# Shaping an antibody interface on a MoaD/ThiS protein

The target is an alphaproteobacterial protein of the MoaD/ThiS family, a group of small sulfur carriers.

Target sequence: MLHIRYFASLRDQMGRTEESLETTASTPKALIAELQARDRQAELLGEPFVRIIINDEIAELESPLSPGDTVAFCPPFSGG

Starting antibody Fv: VH: EVQLQQSGAELVRPGALVKLSCKASGFTDTDYEIHWVKQRPEQGLELIGWIMMGEGYGIYDPKFQDKASITADTSSNTAYLQLSSLTSEDTAVYYCARPLSISFFYWGQGTTLTVSS VL: DIKMTQSPSSMSASLGESVTITCKASRDIGDGLSWYQQKPWKSPKTLIYYADKLEDGVPSRFSGSGSGQDYSLTISSLESDDTATYYCLQTYGSYYTFGSGTKLELK

Backbone model:
């Protein structure tokens, strides 16, 4: 079980602020791929400059995930 | 006028705790970020972490997870940086900044913290 | 984590000359690079954003160039007011990092 949060404009673009997912994904890269396979809107999560947070720490695509973690996605600083 | 106003200089002893503030004004949106950056003499600039003002909880560079606590008071548009267990390595100028685009930041004036026995 | 290698660490130049400062990223950062000027006891000031876009109010003698991993700041027609430390900043991905800085002095 992972907890997923969407910050700022990603809330509107994903149509939700959060969700929970039963998954075997062990990295944000794998998690994004799984989300994209089931939801076209999740293509945005793979775009450049999207920021990844695990719990309260800045993270990367290859950072390790553990059961119960919260993965948050934050959009680029601006749409410019 | 867009402004980030930081609290005044601090002189503290090792082992103490300090809370620095950064008040934002002149911004019309409620979903903005305040970033905290440390600059030691003869050393560069380091990201400490940031807070999304609308969400209200801090996000940290792992190097600062056990040193820093970032909070906000949305009613006063103020972000806070709390530093604990202070040592001489914490002597620095601390900036708050608001990113407006991928590469453009408004900067506060900086707060000098001196940790001295 | 994306490392920024900025060079040189310091330089001296004469009024009216041109200088170039470089930053190299450890991976492609998609033009997510900016350049800042910082004078003693002052906060950083934006010069260039998105690698080559000049901030309003910054003289056109400042210019940015580069792409991918390799970026440069060029300051032409140097003036005494250009004495400062210059930093690059990358904001690609979740981490962002500053270059180590280049101290420029006018002789």
């Amino acid at each position: 079980m992972l907890h997923i949060r969407y910050f700022a404009s990603l809330r509107d673009q994903m149509g939700r602020t959060e969700e929970s997912l039963e998954t075997t994904a062990s990295t944000p890269k794998a998690l994004i791929a799984e989300l994209q396979a089931r939801d076209r809107q999740a293509e945005l999560l793979g775009e450049p400059f999207v920021r990844i947070i695990i719990n309260d720490e800045i993270a990367e695509l290859e950072s390790p995930l553990s059961p119960g973690d919260t993965v948050a996605f934050c959009p680029p600083f601006s749409g410019g | 006028e867009v402004q980030l106003q930081q609290s005044g200089a601090e002189l503290v002893r090792p082992g103490a705790l300090v809370k620095l503030s950064c008040k934002a004004s002149g911004f019309t949106d409620t979903d903005y970020e305040i970033h905290w950056v440390k600059q030691r003499p003869e050393q560069g600039l380091e990201l400490i972490g940031w807070i999304m003002m609308g969400e209200g909880y801090g996000i940290y560079d792992p190097k600062f997870q056990d040193k820093a606590s970032i909070t906000a008071d949305t009613s006063s548009n103020t972000a806070y940086l709390q530093l604990s267990s202070l040592t001489s390595e914490d002597t620095a100028v601390y900036y708050c900044a608001r990113p407006l685009s991928i590469s453009f930041f408004y900067w506060g004036q900086g707060t000098t913290l001196t940790v001295s026995s | 984590d994306i490392k920024m290698t900025q060079s040189p660490s310091s330089m001296s130049a004469s009024l009216g000359e041109s200088v170039t400062i470089t930053c190299k990223a450890s991976r492609d950062i998609g033009d997510g690079l900016s350049w800042y000027q910082q004078k003693p006891w002052k906060s950083p000031k934006t010069l260039i954003y998105y690698a080559d876009k000049l901030e309003d109010g910054v003289p056109s003698r400042f210019s940015g160039s580069g792409s991918g991993q390799d970026y440069s700041l060029t300051i032409s027609s140097l003036e005494s007011d250009d004495t400062a430390t210059y930093y690059c900043l990358q904001t690609y991905g979740s981490y962002y990092t500053f270059g180590s800085g280049t101290k420029l002095e006018l002789k």

The site spans strands and loops, combining hydrophobic residues (F7, F49, I53, I58, F77) with charged ones (R5, R11, R51, D56, E60) and the C-terminal tail. Numbering is sequential along each chain, not by an antibody scheme, and antibody residues are marked heavy-chain or light-chain.

All structures and outcomes here are computed predictions, with no measured affinities behind them. Each design is compared with its parent, the best design up to that point.

## The arginine patch and the aromatic loops

Heavy-chain D31E, Y57R and L100A together leave predicted binding about unchanged. The longer heavy-chain E31 reaches a salt bridge with target R11, while A100 remains marginal. Heavy-chain R57 gives up packing on target F7 and pairs with D56, but also approaches the positive R5. Gains and losses may cancel, and the parent stays.

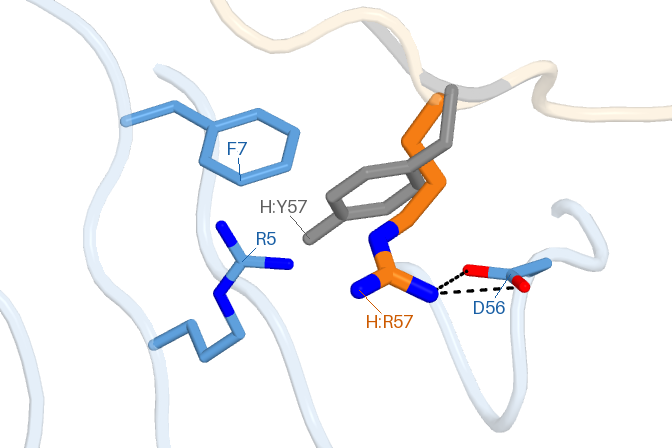
Heavy-chain Y57R beside target R5, F7 and D56, with the old side chain gray, the new one orange and target residues blue. Each close-up shows one of several predicted models, with close polar atoms joined by dashes; the text counts only contacts that most of the models share.

Light-chain Y50H and Y92S are predicted to be harmless, though no improvement. Neither residue at light-chain 50 holds a steady contact, and S92 still rests against target F49, so the tyrosine ring seems dispensable here.

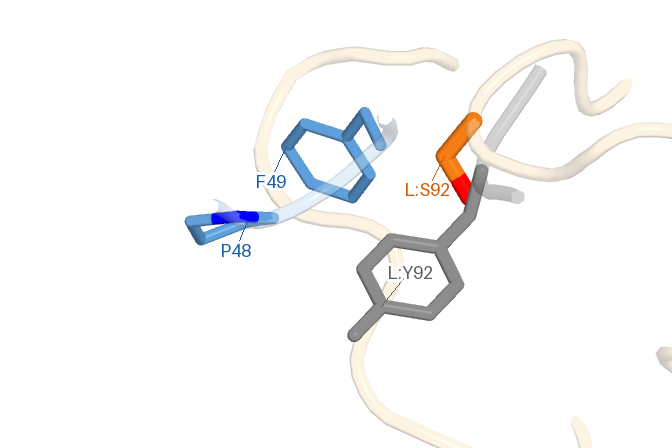
Light-chain Y92S with target P48 and F49.

With heavy-chain H35W and light-chain T91M, the design performs like its parent in silico. Both positions pack on target F77 before and after, although light-chain Y92 loses F49. The pocket apparently accepts larger side chains without profiting from them.

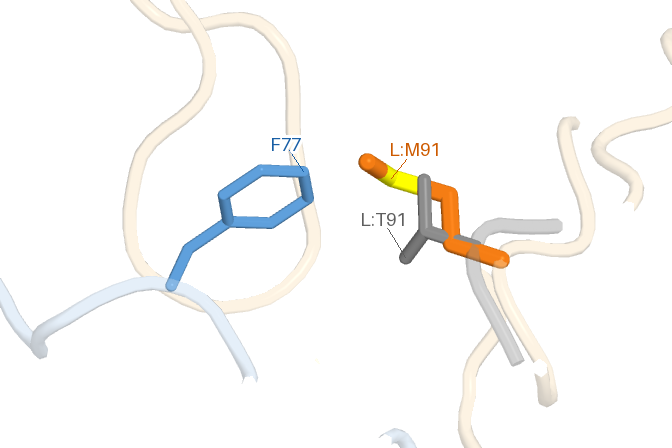
Light-chain T91M against target F77.

Heavy-chain L100Y and S101G also make little difference to predicted binding. The tyrosine lies against target G79, where leucine only grazed S78, and heavy-chain 101 still just brushes F77. None of these swaps is kept.

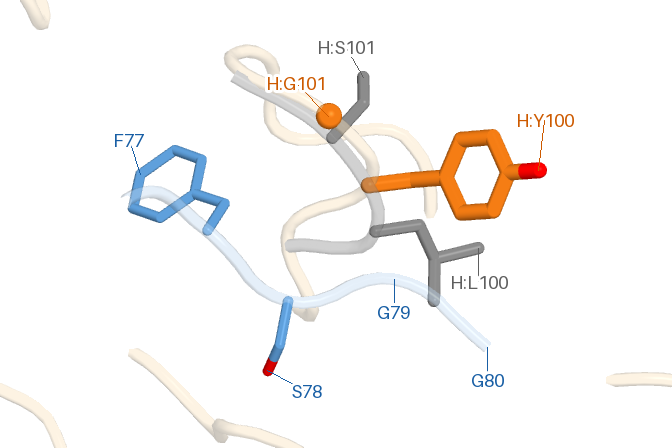
Heavy-chain L100Y and S101G along target F77, S78, G79 and G80.

Pairing heavy-chain E33L with light-chain T91M is predicted to weaken binding sharply, and no reliable pose emerges. In the parent, heavy-chain E33 forms a salt bridge with target R51 and packs on F77. Since the methionine was tolerated earlier, the likelier cause is the leucine, which cannot balance the arginine's charge.

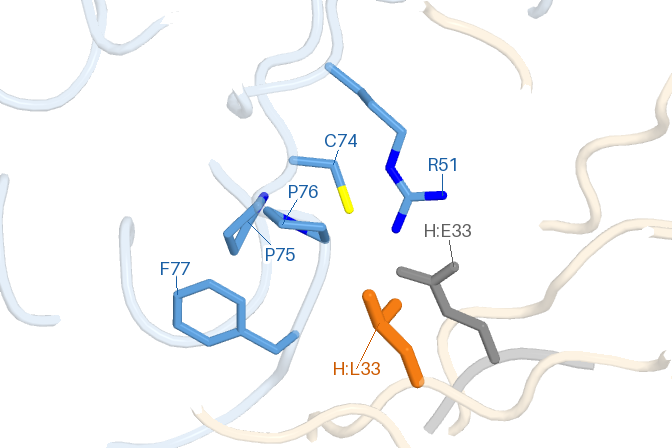
Heavy-chain E33L among target R51, C74, P75, P76 and F77.

Heavy-chain D31F with I102Y underperforms badly in silico, again leaving the pose uncertain. Heavy-chain D31 was loosely near target A8 and R11, and I102 packed on F49. The rings may crowd these spots, but neither swap can be singled out.

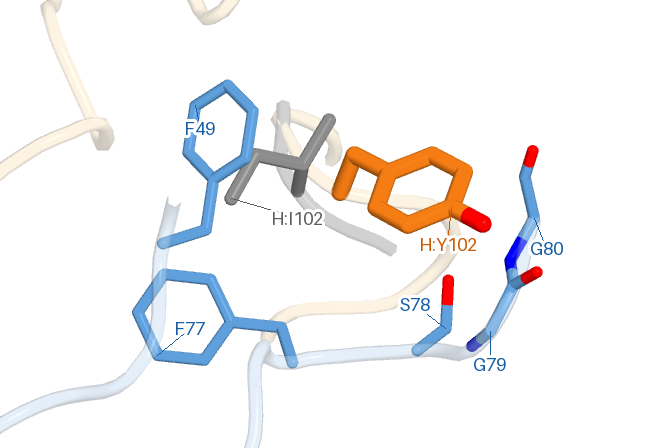
Heavy-chain I102Y, laid onto the parent's pose, near target F49, F77, S78, G79 and G80.

## The surface from R51 to E60

Heavy-chain Y57E and I59V, combined with light-chain S94N, are predicted to be harmful. Heavy-chain E57 mirrors the earlier arginine, pairing with target R5 but approaching the like-charged D56, and it too loses F7. Heavy-chain V59 keeps target I53 and adds I58. Light-chain N94 loses the serine's packing on target R51 and its hydrogen bonds to the I52 and A59 backbone, plausibly because a longer amide cannot reproduce the hydroxyl's geometry.

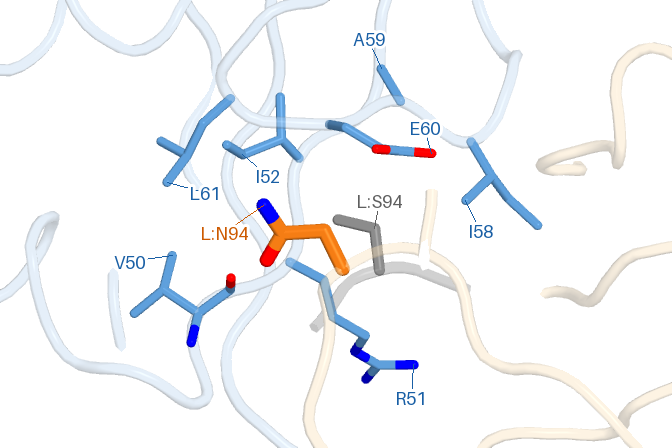
Light-chain S94N beside target V50, R51, I52 and I58 through L61.

A design carrying heavy-chain H35Q and W50E plus light-chain R27N underperforms in silico and has no dependable pose. In the parent, heavy-chain W50 covers target I53 and I58, heavy-chain H35 meets F77, and light-chain R27 hardly reaches E60. Putting a charge against two isoleucines is the natural suspect, although it is not tested alone.

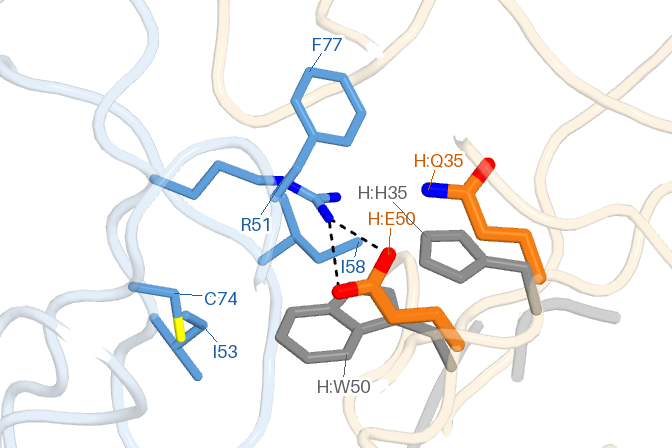
Heavy-chain W50E and H35Q facing target R51, I53, I58, C74 and F77.

Light-chain G30S and Y95R are predicted to strengthen binding substantially, and this design becomes the parent. Light-chain S30 now packs on target F49. Light-chain R95 keeps the tyrosine's packing on target I58 and trades a hydrogen bond to that residue's backbone for a backbone-mediated one with E60, which light-chain D1 releases. A positive charge may suit this acidic neighborhood, but no salt bridge appears, and the contacts only partly explain so large a gain.

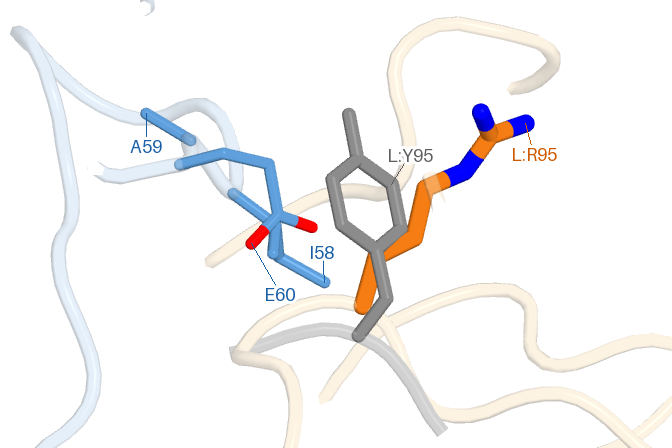
Light-chain Y95R alongside target I58, A59 and E60.

## The heavy-chain loops around F7 and R11

Heavy-chain D31W with light-chain I29F is predicted to be very harmful. In the new parent, heavy-chain D31 forms a salt bridge with target R11 and backbone hydrogen bonds with S78 and G79; tryptophan merely packs on A8 and R11. Light-chain F29 has no steady contact, and light-chain Y92 loses target P48 and F49. New polar contacts elsewhere, including a salt bridge from light-chain R95 to target E60, evidently do not compensate.

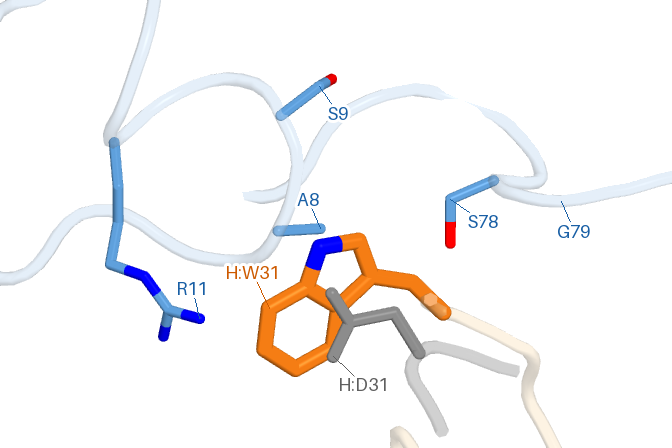
Heavy-chain D31W near target A8, S9, R11, S78 and G79.

Heavy-chain E55D and S101D with light-chain T91V outperform the parent in silico, and all are carried forward. Heavy-chain D55 pairs with both target R5 and R11, where the parent's glutamate engaged only R11, and it still packs on F7. Light-chain V91 sets a nonpolar side chain against target F49 and F77, while heavy-chain D101 only skims the tail. Heavy-chain M52 also settles onto target F7 and C74. Better charge pairing and packing could both contribute.

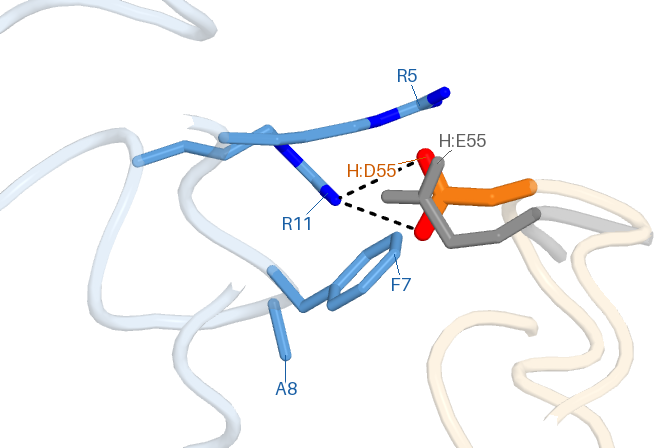
Heavy-chain E55D with target R5, F7, A8 and R11.

Predicted binding weakens greatly with heavy-chain D55Q and light-chain Y92F and R95G. The neutral glutamine hydrogen-bonds to the target A8 backbone but forfeits the salt bridges to R5 and R11. Light-chain F92 keeps target F49, whereas G95 retains the backbone bond with E60 and has no side chain to cover I58. Heavy-chain M52 also loses its packing. The damage may therefore come from both chains.

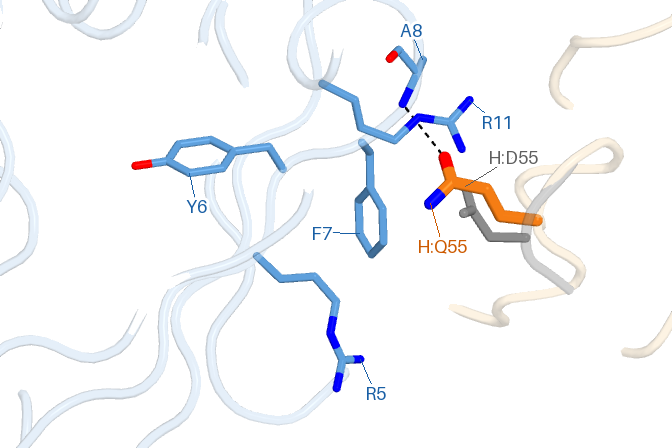
Heavy-chain D55Q with target R5, Y6, F7, A8 and R11.

Heavy-chain G54L and S103G are predicted to be helpful, giving a new parent. Their own contacts explain little: the leucine only grazes target R11, and the glycine has no steady partner. The effect may be indirect, since heavy-chain I102 gains target P76 and F77 and light-chain Y96 gains R51, while heavy-chain H35 and F105 leave F77 and L47 leaves I58.

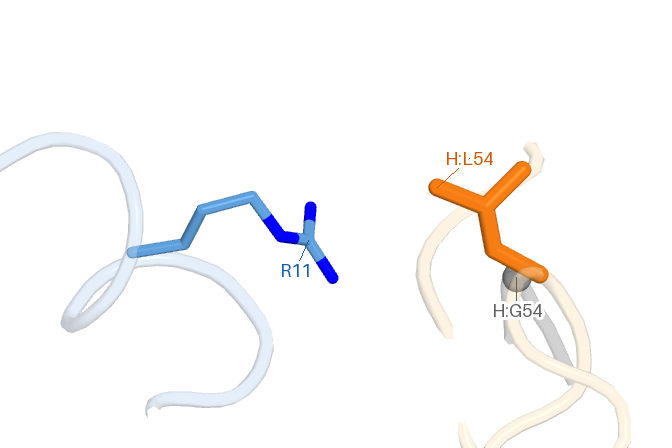
Heavy-chain G54L near target R11.

## Packing around C74 and the tail

Heavy-chain M52I, together with the light-chain reversions S30G and V91T, underperforms in silico. Isoleucine keeps target F7 but loses C74, perhaps because it lacks methionine's flexible reach. Both light-chain positions are only marginally near target F49 before and after, so any part they play is not evident from contacts.

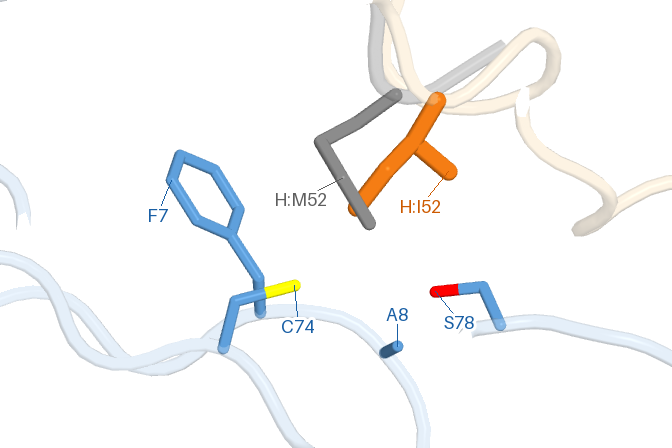
Heavy-chain M52I among target F7, A8, C74 and S78.

Heavy-chain L100Y with light-chain S30Y is predicted to be harmless but brings no gain, so the parent stays. Heavy-chain Y100 adds a backbone-to-backbone hydrogen bond with target G79, and light-chain 30 remains at the fringe of F49. Heavy-chain 100 looks permissive, as with the earlier alanine and tyrosine.

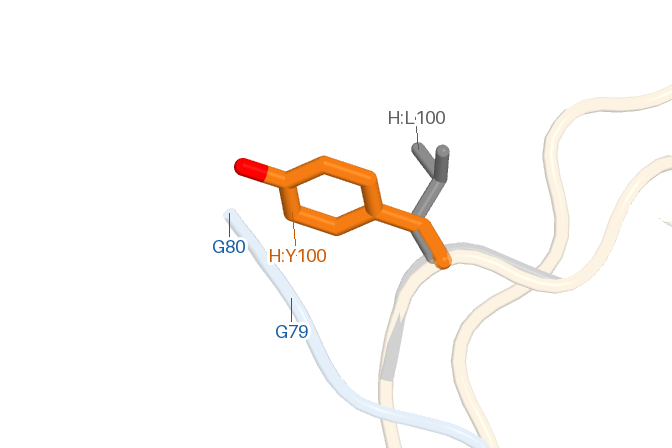
Heavy-chain L100Y beside target G79 and G80.

Heavy-chain I59N and I102D are predicted to weaken binding severely. The asparagine still contacts target I53, now with a polar group, while the aspartate abandons the packing on F49, P76 and F77. Heavy-chain D55 also loses its salt bridge to target R5, and heavy-chain Y60 its backbone bond to D56. Polar side chains probably suit these hydrophobic surfaces poorly.

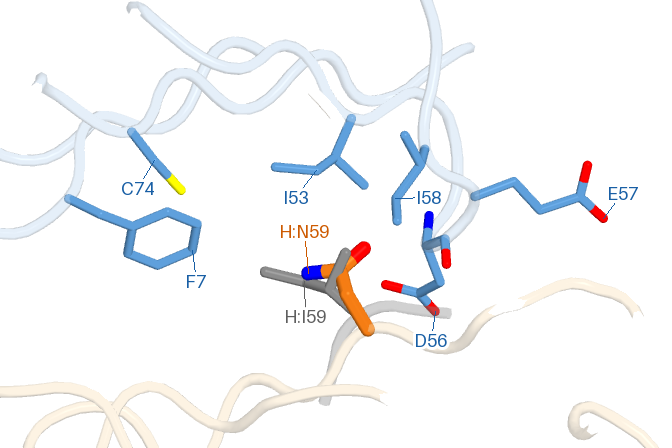
Heavy-chain I59N with target F7, I53, D56, E57, I58 and C74.

## What the target asks of a binder

The best design carries heavy-chain G54L, E55D, S101D and S103G with light-chain G30S, T91V and Y95R. It far outperforms the starting antibody in silico, and its interface is confidently modelled.

Final sequence: VH: EVQLQQSGAELVRPGALVKLSCKASGFTDTDYEIHWVKQRPEQGLELIGWIMMLDGYGIYDPKFQDKASITADTSSNTAYLQLSSLTSEDTAVYYCARPLDIGFFYWGQGTTLTVSS VL: DIKMTQSPSSMSASLGESVTITCKASRDISDGLSWYQQKPWKSPKTLIYYADKLEDGVPSRFSGSGSGQDYSLTISSLESDDTATYYCLQVYGSRYTFGSGTKLELK

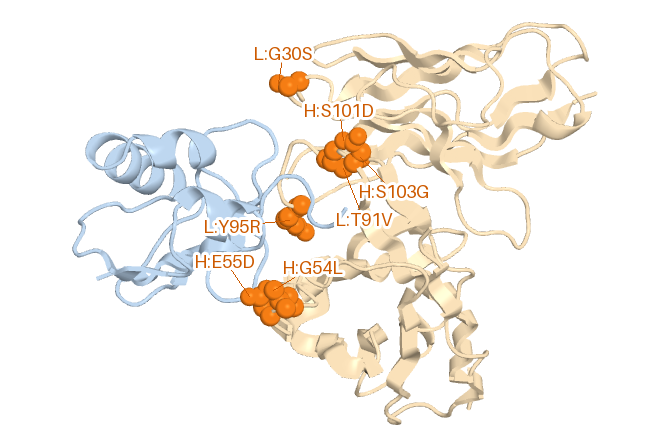
The final complex, with the target pale blue, the antibody pale orange and side chains that differ from the start as orange spheres.

The predictions favor acidic side chains facing the target's arginines: heavy-chain D31 at R11, E33 at R51, and D55 between R5 and R11. They also favor hydrophobic cover, with heavy-chain W50 and I59 on target I53, heavy-chain M52 on F7 and C74, and heavy-chain I102 on F49, P76 and F77. Along the target's D56 to E60 stretch, the preferred design uses heavy-chain Y60 for backbone pairing, a small hydroxyl at light-chain 94 and a long arginine at light-chain 95.

Heavy-chain 100 and light-chain 92 appear tolerant. Because the swaps come in groups, individual assignments remain inferences, but the predictions argue against neutralizing the acids, placing aromatic rings at heavy-chain 31, or putting charge at heavy-chain 50 or 102.